# A helical minibinder against an iron-sulfur cluster assembly protein

The target is an iron-sulfur cluster assembly protein, and the binder is a 69-residue design with three helices. All structures and binding outcomes described here are computed rather than measured.

Target sequence: MLKSLIVRNNLFTITKRLYHPNVIEHYTNPRNVGSLDKNQSNVGTGLVGAPACGDVMKLQIEVDDKTGIIENVKFKTFGCGSAIASSSYVTELVRGITVDEAAKIKNTEIAKKLSLPPVKLHCSMLAEDAIKAAIRDYKSKRNSTNLA

Starting design: DREEIEAWLARVAREVERIDDLEFQRAAREIGEAYLRRLLRGMSPEEAREFLEAFRRIWDEREEKLKNR

The binder lays its second helix across the target's strands. Binder F24 rests among target L47, V56, K58, K76, T77 and F78, while binder I31, Y35 and R38 follow the target's G49–V56 turn. Target F78 also meets binder V12, E15, I19, A28 and W59. Nearby, binder D20, D21 and E23 form salt bridges with target K76, K58 and K38, respectively.

Each candidate is made from, and compared with, the baseline: the best design up to that point.

## 1. R38K

The R38K mutant is classed as affinity-neutral in the prediction. In helix 2, the arginine leans on target A52, whereas the lysine hydrogen-bonds to that residue's backbone. Binder F24 also picks up target M57. Either long, basic side chain seems to suit this edge of the site, and the baseline keeps arginine.

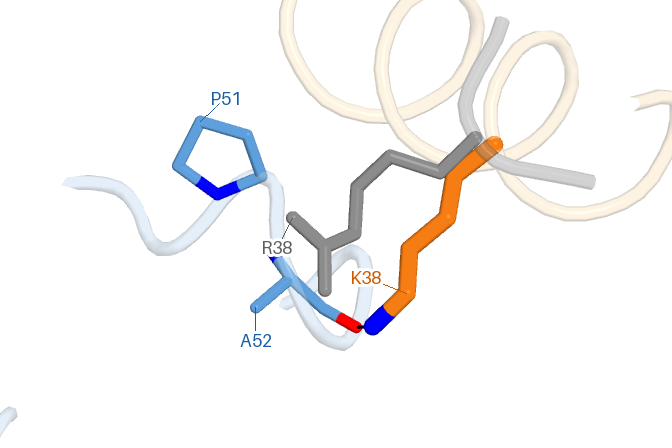
R38K beside target P51 and A52, with the old side chain gray, the new one orange and target residues blue. Dashes in these pictures mark polar contacts in a single prediction; the description keeps to bonds found in a majority of the models.

## 2. A28D+I31M+Y35F+R38Y

All told, the A28D+I31M+Y35F+R38Y variant is predicted to bind far more weakly. These helix 2 positions originally cover target F78 and the G49–V56 turn, but the binder now sits differently. Its D28 forms a salt bridge with target K120, M31 and F35 move to a surface around target Y27, and Y38 only grazes target V33. The new contacts apparently cannot replace the old ones, although no single substitution can be blamed. The set is discarded.

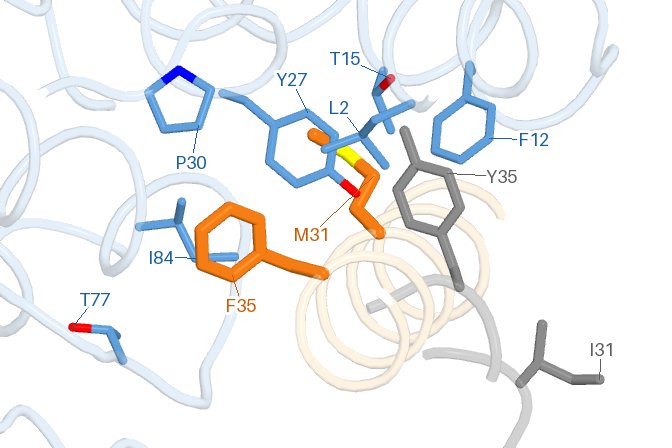
I31M and Y35F near target F12, T15, Y27, P30 and I84, with the old binder laid onto the new pose.

## 3. E15Q

The E15Q variant should bind more tightly than the baseline. This helix 1 side chain stays against target F78 and gains a hydrogen bond to the backbone of target G79. Glutamine's amide can donate a hydrogen bond, which a charged glutamate cannot, and it is probably easier to shield from water beside an aromatic ring. E15Q enters the baseline.

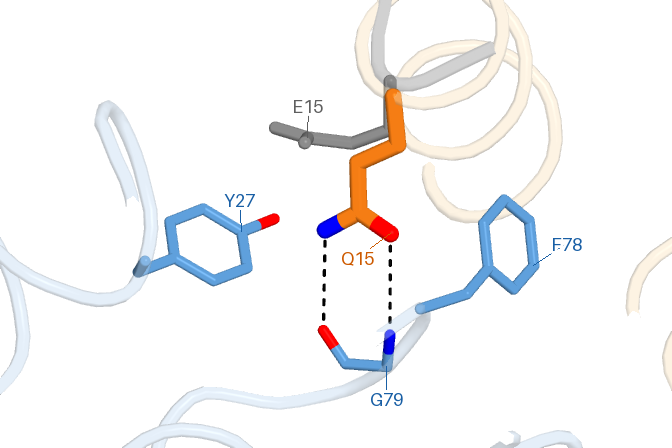
E15Q near target Y27, F78 and G79, with the old binder laid onto the new pose.

## 4. D21E

Once D21E is introduced, predicted binding becomes far weaker. In the baseline, this aspartate in the loop before helix 2 pairs with target K58 and K76. Glutamate keeps the charge and adds a methylene group, yet the variant cannot be placed reliably on the target. The extra reach may disturb the loop in this sequence context, but there are no trustworthy contacts to confirm it. D21 stays.

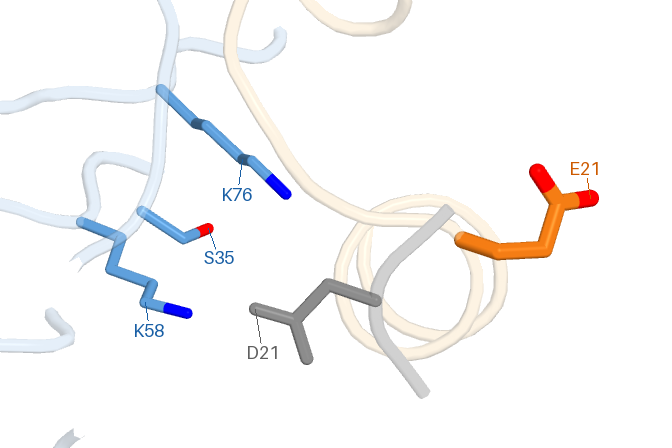
D21E near target S35, K58 and K76, with the variant laid onto the earlier design's pose.

## 5. G32A

For G32A, the computed verdict is affinity-neutral. The helix 2 glycine has no lasting contact with the target. Alanine brings a methyl group against target F78, while binder I19 loses touch with the same ring. One small nonpolar contact may simply offset another, and the baseline is unchanged.

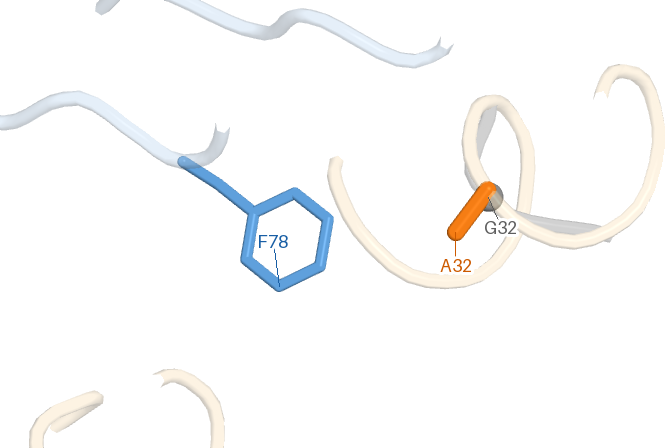
G32A beside target F78.

## 6. R11M+R14F+R18A+A34T

Overall, R11M+R14F+R18A+A34T is expected to bind more weakly. In helix 1, R11 lies against target G79 and C80, whereas methionine retains only C80. Positions 14 and 18 stay clear of the target before and after. In helix 2, threonine at 34 firms up a marginal contact with target P51, while binder I19 slips off target F78. Removing three arginines also alters the binder's charge and surface polarity, so the cause cannot be isolated. None of these substitutions is kept.

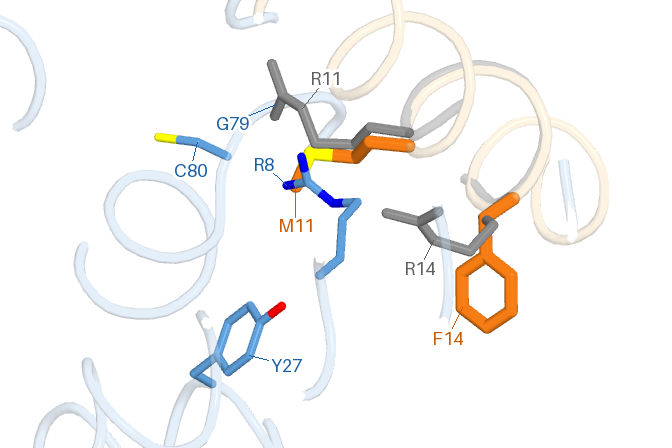
R11M and R14F with target R8, Y27, G79 and C80.

## 7. I19M

The I19M variant should bind far less tightly than the baseline. The loop isoleucine touches target F78, and with methionine no dependable arrangement of the complex emerges. Losing that contact is an unlikely explanation by itself, since G32A loses it at no apparent cost. The branched isoleucine may instead brace the loop better than a flexible methionine. I19 is retained.

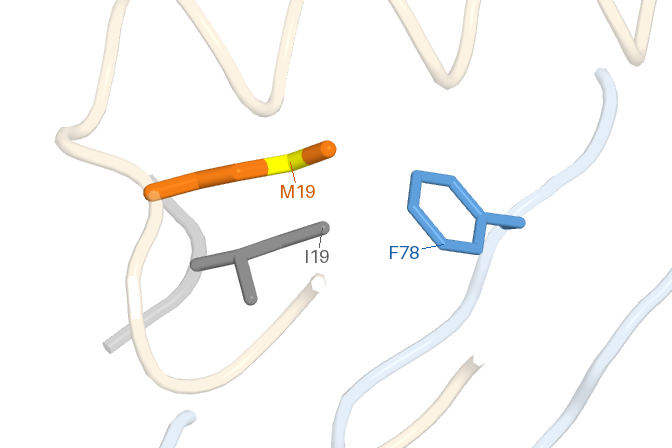
I19M beside target F78.

## 8. E23D

With E23D in place, the binder is predicted to be neither tighter nor weaker. Near the start of helix 2, glutamate forms a salt bridge with target K38 and rests on target L47. The shorter aspartate gives up L47 but pairs with both K38 and K58 of the target. The added charge pairing plausibly balances the lost packing, and the baseline keeps E23.

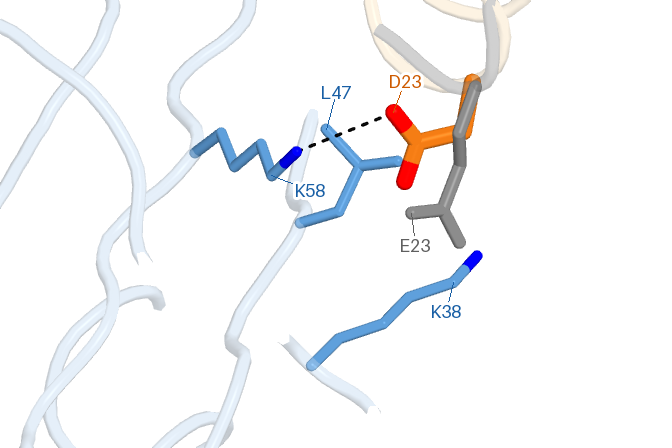
E23D among target K38, L47 and K58.

## 9. I31E

The prediction classes I31E as affinity-reducing. Isoleucine in helix 2 covers target G49, A50, P51, G54 and V56, and glutamate loses A50 and P51. Elsewhere, binder A28 reaches target V56 and binder R38 hydrogen-bonds to the backbone of target P51. These gains seem too small to pay for placing a carboxylate on a largely nonpolar patch without a charged partner. I31 stays.

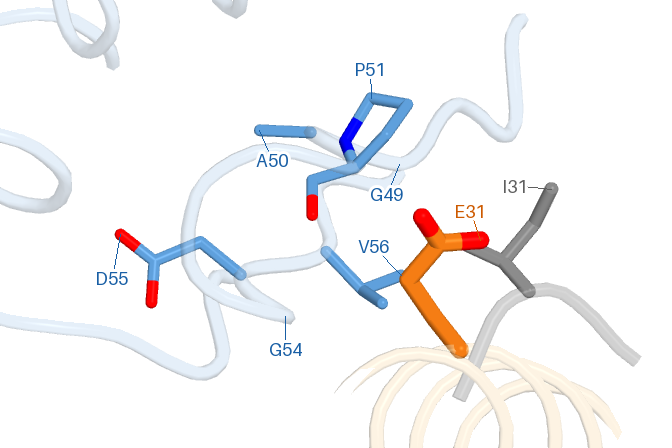
I31E against the target segments G49–P51 and G54–V56.

## 10. D21L+E23M+F24H+A34L

Taken together, D21L+E23M+F24H+A34L gives far weaker predicted binding, and its position on the target is uncertain. The set removes the acids that pair with target K38, K58 and K76. It also puts a smaller, more polar ring in place of F24 and enlarges a side chain that just brushes target P51. Lost charge pairing and poorer central packing are both plausible causes, but they cannot be separated here. The baseline stands.

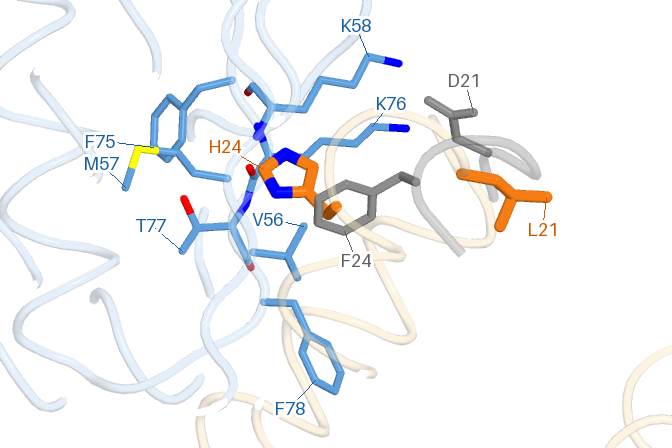
F24H and D21L near target V56, K58, K76 and F78, with the variant laid onto the earlier design's pose.

## 11. W59F

The W59F variant is expected to bind more tightly than the baseline. Both aromatic side chains reach from helix 3 to target F78, and the only other contact change is that binder I19 leaves that residue. The smaller ring may fit more comfortably among the side chains surrounding F78, though the contacts alone do not explain the gain. W59F joins E15Q in the baseline.

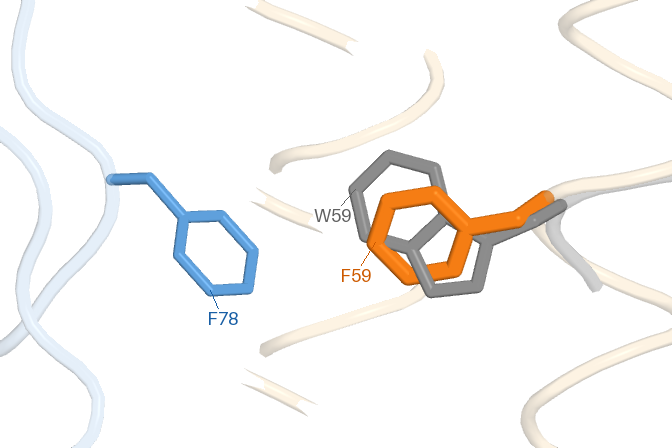
W59F beside target F78.

## 12. L39M

Introducing L39M leaves predicted binding about where it was. Neither leucine nor methionine at this helix 2 position engages the target steadily. An exchange of similarly sized nonpolar residues away from the interface would be expected to matter little, and it is not carried forward.

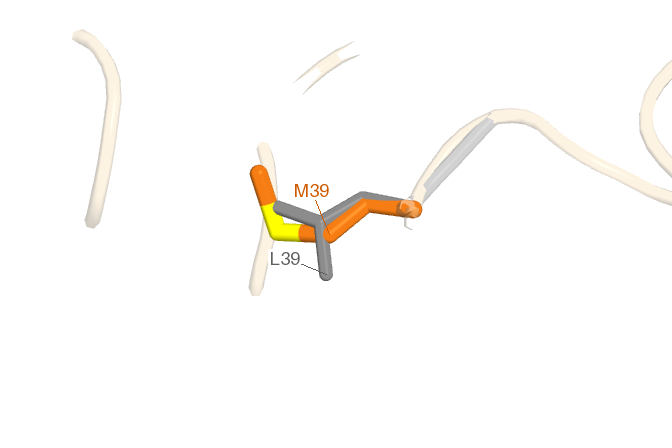
L39M, with the old binder laid onto the new pose and no target residue near enough to be drawn.

## 13. D21E

On the baseline that now carries W59F, D21E is computed to be strongly affinity-reducing. Here the aspartate pairs only with target K58, and the glutamate variant again finds no reliable placement. Keeping the negative charge is evidently not enough in this background either, so D21 remains.

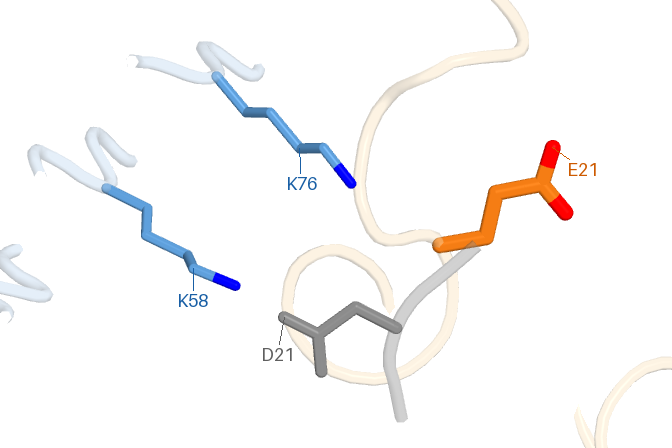
D21E near target K58 and K76, with the variant laid onto the earlier design's pose.

## 14. D21F

All told, the D21F variant is predicted to bind far more weakly. Phenylalanine cannot reproduce the salt bridge to target K58, and it puts a bulky hydrophobic ring into an acidic loop facing lysines. That mismatch is a reasonable suspect, but the modelled complex is too uncertain to show it. The substitution is dropped.

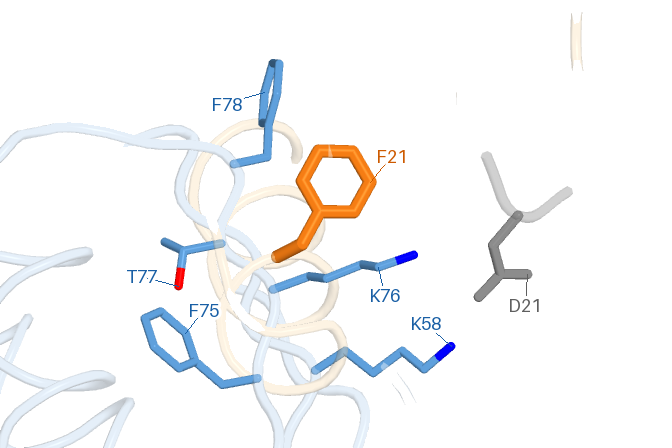
D21F near target K58, K76 and F78, with the variant laid onto the earlier design's pose.

## 15. D21E+Q25L+E53D+F55L

The D21E+Q25L+E53D+F55L variant should bind more tightly than the baseline. Binder E21 now makes the salt bridge to target K58 that aspartate made. Position 25 in helix 2 and positions 53 and 55 in helix 3 have no persistent target contact, before or after.

Because D21E alone is strongly unfavorable on this same baseline, one or more of its companions apparently changes how it is accommodated, perhaps through the binder's internal packing. The contacts do not reveal which, or account for the gain. All four substitutions are carried forward together.

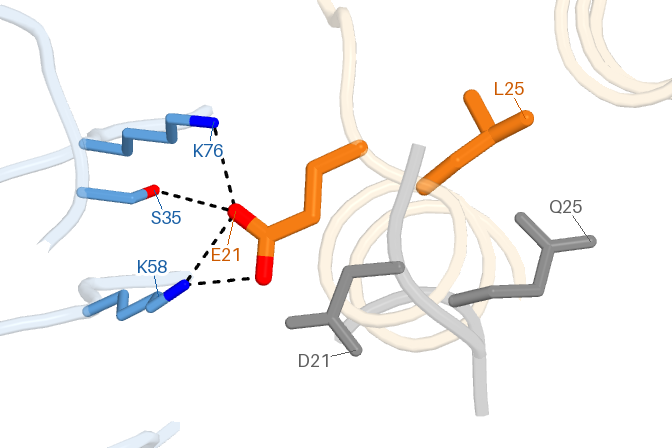
D21E and Q25L with target S35, K58 and K76.

## 16. F24Q

Once F24Q is introduced, the design becomes a far weaker binder in the prediction. Phenylalanine nests among target L47, V56, T77 and F78 and the side chains of target K58 and K76. Glutamine holds none of these contacts, and the binder shifts to another pose. A flexible, polar side chain apparently cannot replace the broad nonpolar ring as an anchor. F24 is kept.

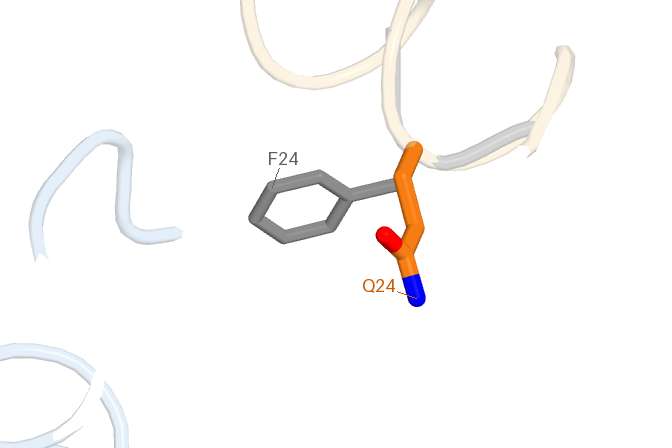
F24Q, with the old binder laid onto the new pose and no target residue near enough to be drawn.

## The final design and what the target favors

The best design is candidate 15, which carries E15Q+D21E+Q25L+E53D+F55L+W59F relative to the start. It is predicted to bind far better than the starting design, with a confidently modelled interface.

Final sequence: DREEIEAWLARVARQVERIDELEFLRAAREIGEAYLRRLLRGMSPEEAREFLDALRRIFDEREEKLKNR

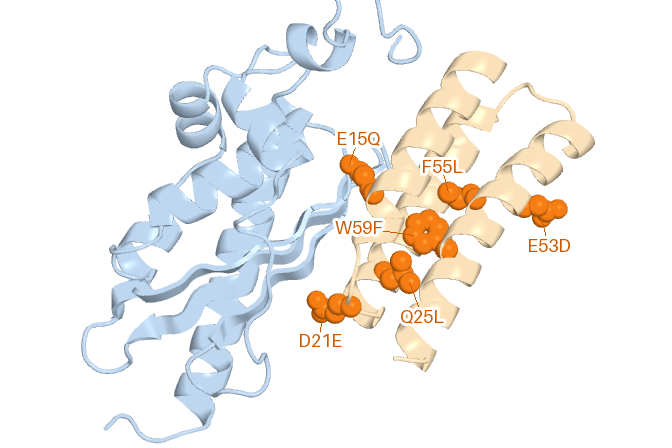
The final complex, with the target pale blue, the binder pale orange and side chains that differ from the start shown as orange spheres.

The predictions favor a nonpolar center. Binder F24 anchors on the target's strands, and I31 covers the G49–V56 turn, with Y35 and R38 continuing along it. Target F78 is enclosed by binder V12, Q15, F24, A28 and F59. Phenylalanine is preferred to tryptophan at 59, and a neutral amide to an acid at 15, where it joins binder R11 in hydrogen-bonding to the backbone of target G79.

At the rim, the favored design sets acids at binder positions 20, 21 and 23 against target K76, K58 and K38. Either acid serves at 23, but glutamate at 21 is favored only alongside Q25L+E53D+F55L. Conservative changes at binder positions 32, 38 and 39 make little predicted difference.

The predictions argue against glutamine at binder position 24, a buried acid at 31, methionine at 19, a bulky hydrophobe or an unaccompanied D21E at 21, and replacing several of helix 2's contact residues at once.